Mutating a minibinder against a bacterial 4a-hydroxytetrahydrobiopterin dehydratase

Our target is a bacterial 4a-hydroxytetrahydrobiopterin dehydratase, with this sequence: MKLTTEQIDQHLATLANGWKLNGHGHLYKEFTFDNFLDPLAFANKVAPIAEEMQHHPDLTISWGKFSVEIWTHDQNGITEKDFKLANQIEAI

We start from a minibinder of 92 residues: SLAEELAELFREKLAGARSPEEVMQAAYAAMVEGQERVQASGEDEVETSLEVELELDDEARGRRRTVRLRFEPVFRSDPKGPSLKITWLDNQ

A model of the two together, with the target as the first chain:
Amino acid sequence: MKLTTEQIDQHLATLANGWKLNGHGHLYKEFTFDNFLDPLAFANKVAPIAEEMQHHPDLTISWGKFSVEIWTHDQNGITEKDFKLANQIEAI
Amino acid sequence: SLAEELAELFREKLAGARSPEEVMQAAYAAMVEGQERVQASGEDEVETSLEVELELDDEARGRRRTVRLRFEPVFRSDPKGPSLKITWLDNQ
Repeated sequence: MKLTTEQIDQHLATLANGWKLNGHGHLYKEFTFDNFLDPLAFANKVAPIAEEMQHHPDLTISWGKFSVEIWTHDQNGITEKDFKLANQIEAI
Repeated sequence: SLAEELAELFREKLAGARSPEEVMQAAYAAMVEGQERVQASGEDEVETSLEVELELDDEARGRRRTVRLRFEPVFRSDPKGPSLKITWLDNQ
């Protein structure tokens, strides 16, 4: 079920620092590194978690950075599942 | 074109991937080889986009499932410029 703005704000306040909504209204975080291999290795840990949940973020890997974008496509918005995935990524 | 060659390189590396981990490893290999080709070409920036259909093992459900992925690599002469975006197209 699509979350309201107030519900999203509450979840963001609870989630670890750095998570926000991007310009498309999707849950977003950038993770910073000192090379290209570590962001790729981190993405490799995210991919099986997303596969197990059957809920996949858009992943961007670049030198020194891993970016993740999460939303619920069939709701065109943010749901509890999006925050569940974000919390599991933080537990890596 | 070089962009088309790089897209084909990705398809070749991704062929036969059976897990999210193998997808990420193939993407890494394609990025490494693609960067070498772009640097040899003298181009400042080359970007391409490809969609692939892969058959991945779904160990939680004891079967294989078809996934559709989009890869959007960008190669740049700047050593910190290259990036890769990965999208799961059947995502809910």

Let's begin with the site. The target offers a strand, D58 to S62, and the binder pairs its fourth strand with it through backbone hydrogen bonds. The binder's second helix lies against a helical stretch of the target running from F36 to E51. Around these, the binder reaches target loop residues, including Q54, H56, W63 and H73.

Every structure and outcome here is computed, and none has been confirmed by experiment. Each mutant is made from the best design so far and compared with it.

We begin with P82K, in the loop leading into the binder's fourth strand, and it ranks better than the starting design. The proline only grazes the target's I61, S62 and W63. The lysine rests against the target's F36 and forms a backbone hydrogen bond with W63. Proline has a constrained backbone and no amide hydrogen, so replacing it may help extend the strand pairing, while lysine's long carbon chain suits an aromatic neighbour. Either could explain the gain. We carry K82 forward.

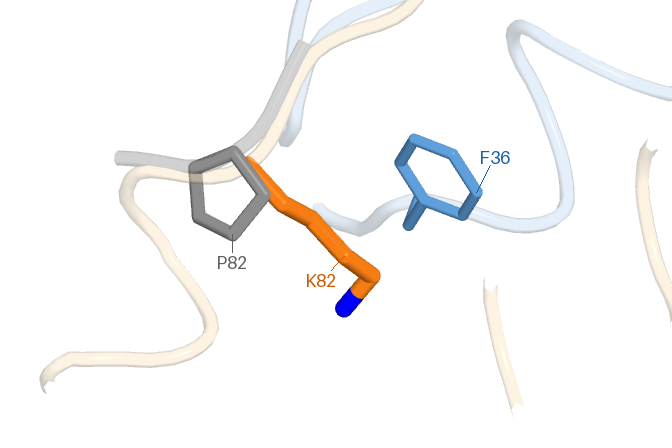
P82K, with the old side chain in gray, the new one in orange and the target's F36 in blue. Here and below, any dashes link polar atoms that lie close in one sampled model; the text goes by what most predictions agree on, which may be fewer bonds.

W88F, in the fourth strand, is predicted to destabilize the complex. The tryptophan lies against the target's H56 and L59 and hydrogen-bonds to H56. Phenylalanine still touches H56, but its smaller ring has no hydrogen bond donor and no longer reaches L59. Both losses probably matter, and we keep W88.

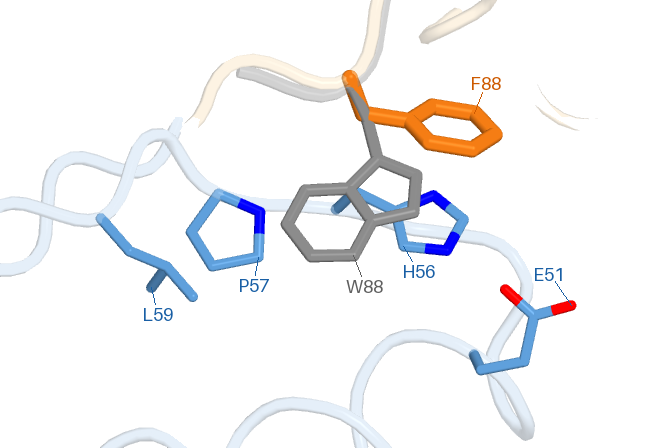
W88F among the target's E51, H56, P57 and L59.

On the same strand we try I86Y, which ranks worse. The backbone hydrogen bond to the target's L59 survives, and the tyrosine even adds packing against that residue. Elsewhere, though, the binder's M24 loses contact with the target's A43. One reading is that the bulky ring crowds the interface and nudges the binder's helix away. I86 stays.

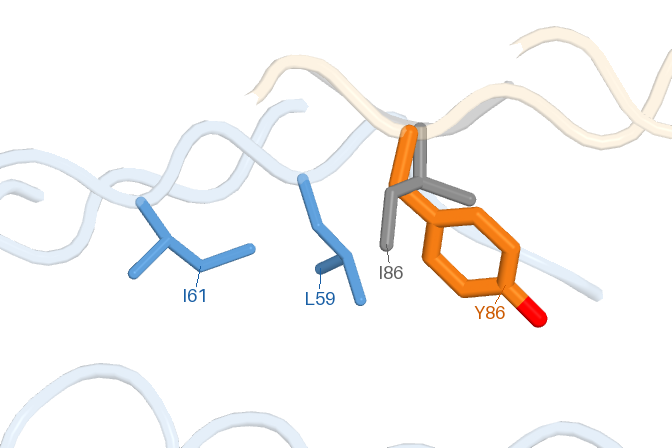
I86Y beside the target's L59 and I61.

Next is N91F, in the binder's C-terminal tail, and the mutant ranks worse than the best design so far. Asparagine hydrogen-bonds to the backbone of the target's H56 and nestles against both H56 and H73. Phenylalanine retains only the packing with H56, and the binder's neighbouring Q92 loses its backbone hydrogen bond to H73. A small polar side chain seems to pin the tail in place, so N91 remains.

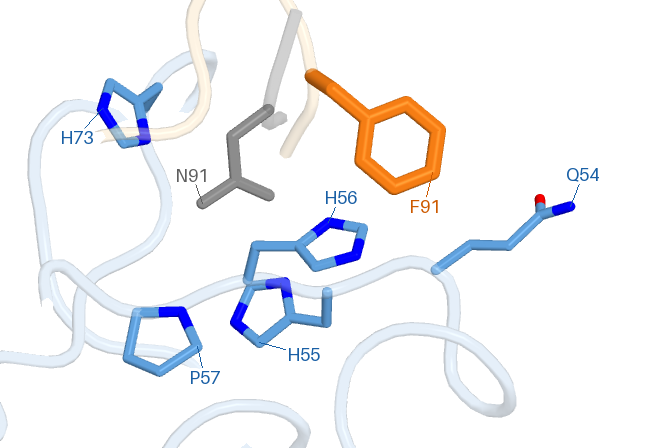
N91F with the target's Q54, H55, H56, P57 and H73.

K80E reverses a charge in the loop before the fourth strand, and the prediction is a less stable complex. Both side chains lean on the target's W63, so the contacts do not explain the difference. An aromatic face generally prefers a positive neighbour to a negative one, but that is only a possible reason here. We keep the lysine.

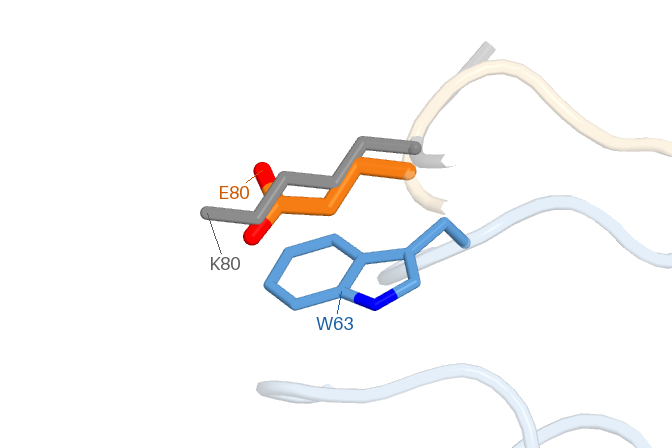
K80E next to the target's W63.

With K85L, back in the fourth strand, the ranking is essentially unchanged. The lysine packs against the target's D58 and forms a salt bridge with it, whereas leucine merely brushes D58, L59 and T60. Apparently this salt bridge adds little, perhaps because water competes well for both charges. With no gain, the mutation is set aside.

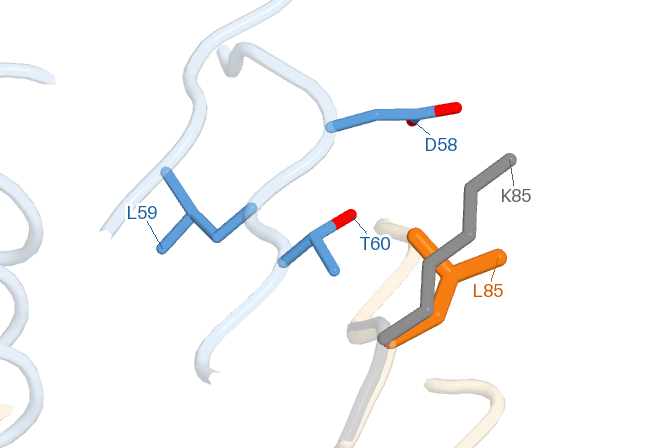
K85L across from the target's D58, L59 and T60.

One residue earlier, L84I also ranks about the same. Either residue makes the backbone hydrogen bond to the target's I61, and isoleucine adds some packing against it. That suggests the pairing is what counts here, and both hydrophobic side chains support it. We stay with L84.

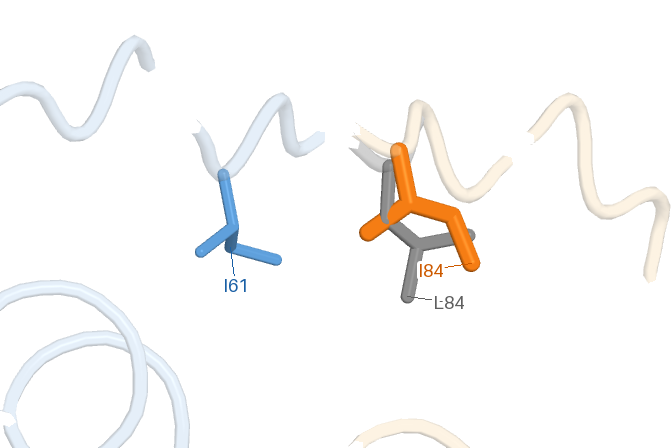
L84I alongside the target's I61.

Now take D58N, at the binder's own position 58 in its second strand. It leaves the predicted stability about where it was. The aspartate just skims the target's Q54, and the asparagine has no consistent contact at all. The position seems too peripheral for the lost charge to matter, and the aspartate stays.

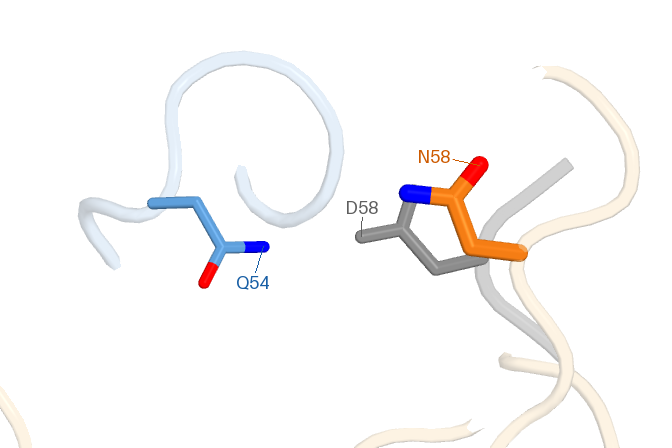
The binder's D58N near the target's Q54.

S83T, in the fourth strand, ranks level with the best design so far. Serine and threonine both sit against the target's S62. Notice that the binder's K82 loses its backbone hydrogen bond to the target's W63 at no apparent cost, a hint that this bond may not be the whole benefit of P82K. We keep S83.

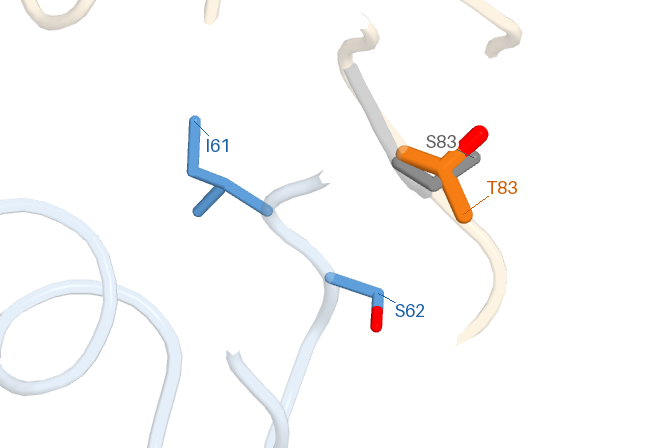
S83T with the target's I61 and S62.

Moving to the second helix, E21L is predicted neither to stabilize nor to destabilize the complex. The glutamate makes only glancing contact with the target's N44 and P48, and the leucine only with N44. A hydrophobic residue generally helps when it gets buried, and this one seems to find little to cover. E21 remains.

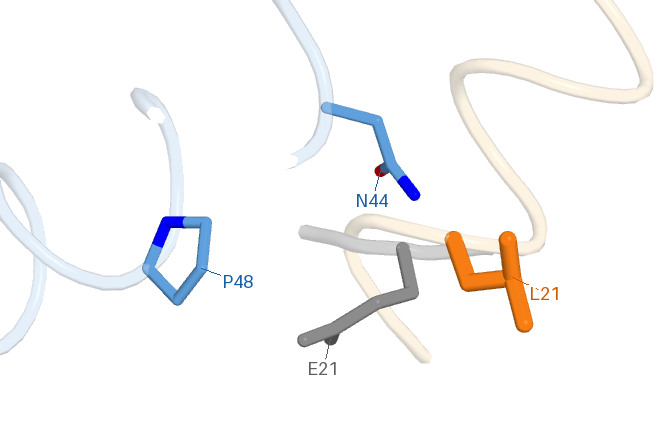
E21L near the target's N44 and P48.

R65L, in the binder's third strand, ranks worse. The arginine forms a salt bridge with the target's E51, lies along Q54 and hydrogen-bonds to H56. Leucine, shorter and nonpolar, is left with a faint touch on E51. This polar patch appears to need arginine's reach and chemistry, though we cannot separate contacts that disappear together. We keep R65.

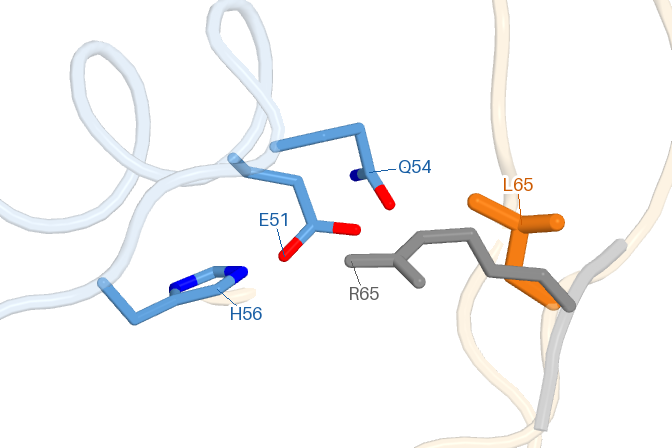
R65L facing the target's E51, Q54 and H56.

M24F, in the second helix, is predicted to stabilize the complex. Methionine contacts the target's A43 and N44, and phenylalanine covers those plus L40 and A47. The small alanines plausibly leave room for a flat ring to settle against the target's helix. There are shifts elsewhere too: the binder's R65 gains a hydrogen bond to the target's Q54, while the binder's P20 stops packing against A47 and E51. F24 joins K82 in the best design so far.

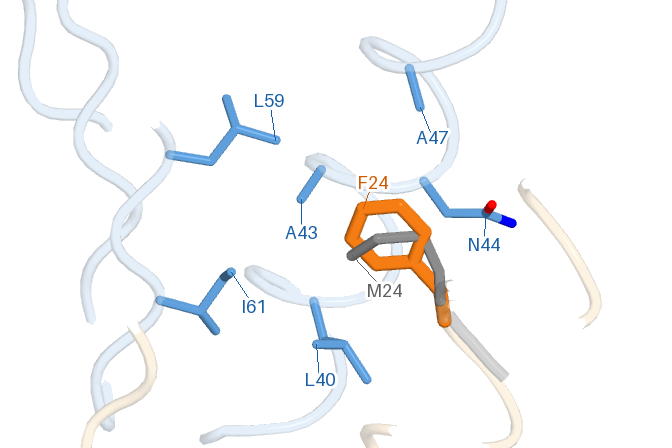
M24F among the target's L40, A43, N44, A47, L59 and I61.

For A60L, in the loop after the binder's second strand, the ranking hardly moves. Alanine scarcely reaches the target's E52, and leucine packs against it. A greasy side chain probably earns little from a charged partner, so we leave A60 in place.

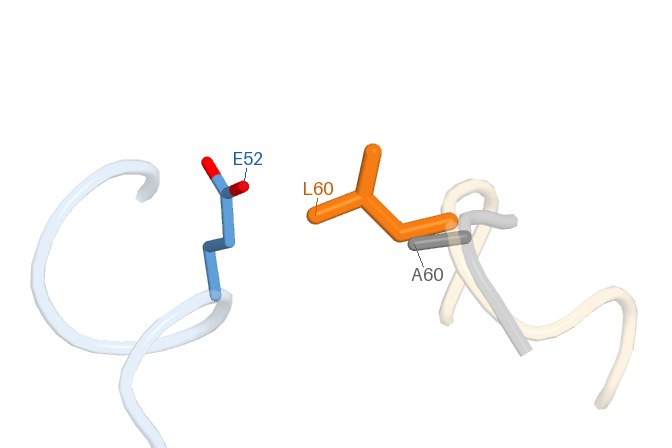
A60L beside the target's E52.

P20H, early in the second helix, ranks better. In the F24 design, the proline only brushes the target's N44 and A47. Histidine packs against A47 and E51, restoring the contacts that this position lost with M24F. Its longer, polar side chain probably spans the gap and sits comfortably beside a glutamate. The gain comes even though the binder's R65 gives up its hydrogen bond to the target's Q54. We carry H20 forward.

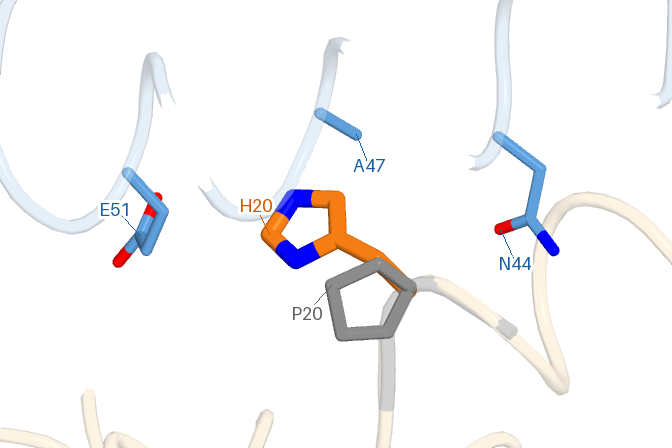
P20H with the target's N44, A47 and E51.

T87V, in the fourth strand, makes no appreciable difference to the ranking. Swapping a hydroxyl for a methyl turns a light touch on the target's D58 into closer packing. Again, nonpolar contact with an acidic residue seems to buy little, and T87 stays.

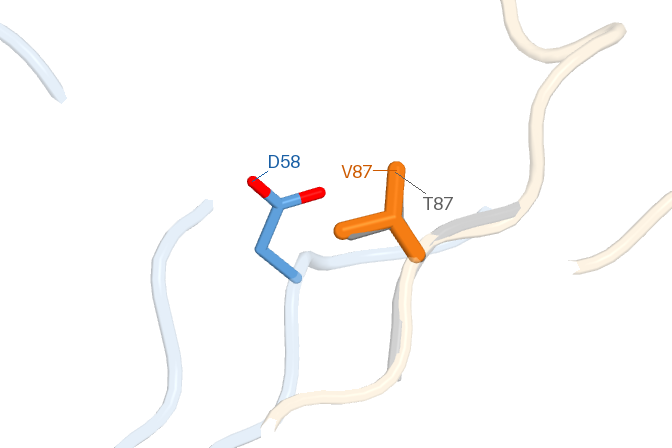
T87V opposite the target's D58.

We return to S83T, now with H20 and F24 present, and again it ranks about the same. Both residues rest on the target's S62, and the extra methyl finds no new partner. The serine remains.

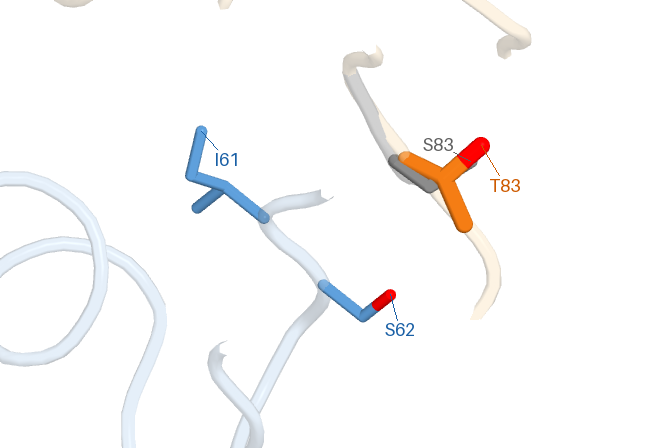
S83T beside the target's I61 and S62.

The best design overall is P20H+M24F+P82K. It ranks far better than the start, and its interface is predicted with confidence. Here is its sequence: SLAEELAELFREKLAGARSHEEVFQAAYAAMVEGQERVQASGEDEVETSLEVELELDDEARGRRRTVRLRFEPVFRSDPKGKSLKITWLDNQ

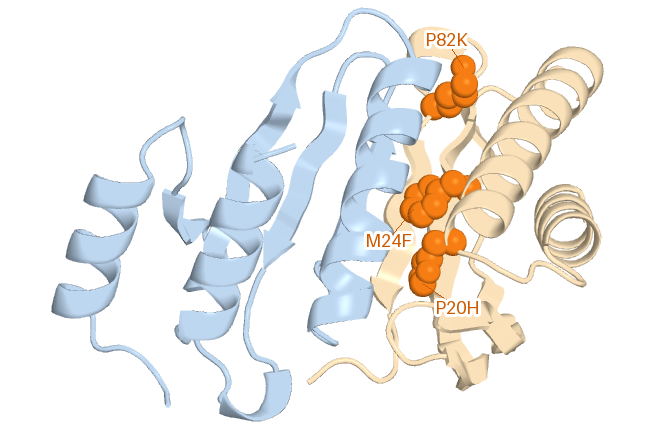
The whole final complex, with the target in pale blue, the binder in pale orange and the side chains changed by P20H+M24F+P82K as orange spheres.

So what does this target want from a binder? The predictions favor a paired strand, with the binder's L84 and I86 hydrogen-bonded to the backbone of the target's I61 and L59, together with good coverage of the target's helical face. On the binder, that means a phenylalanine at 24 over the target's A43 and A47, a histidine at 20 beside it reaching E51, and lysine rather than proline at 82, next to F36 and W63. The binder's Y28 and M31 also cover F36, although no mutant tests them.

Around that core, the predictions favor keeping the binder's large, hydrogen-bonding W88, its small polar N91, and its positively charged R65 and K80. They argue against tyrosine at 86, phenylalanine at 88 or 91, leucine at 65 and glutamate at 80. And they show no benefit from putting hydrophobic side chains beside the target's acidic E52 and D58: added packing appears to pay only where shape and chemistry both match the target's surface.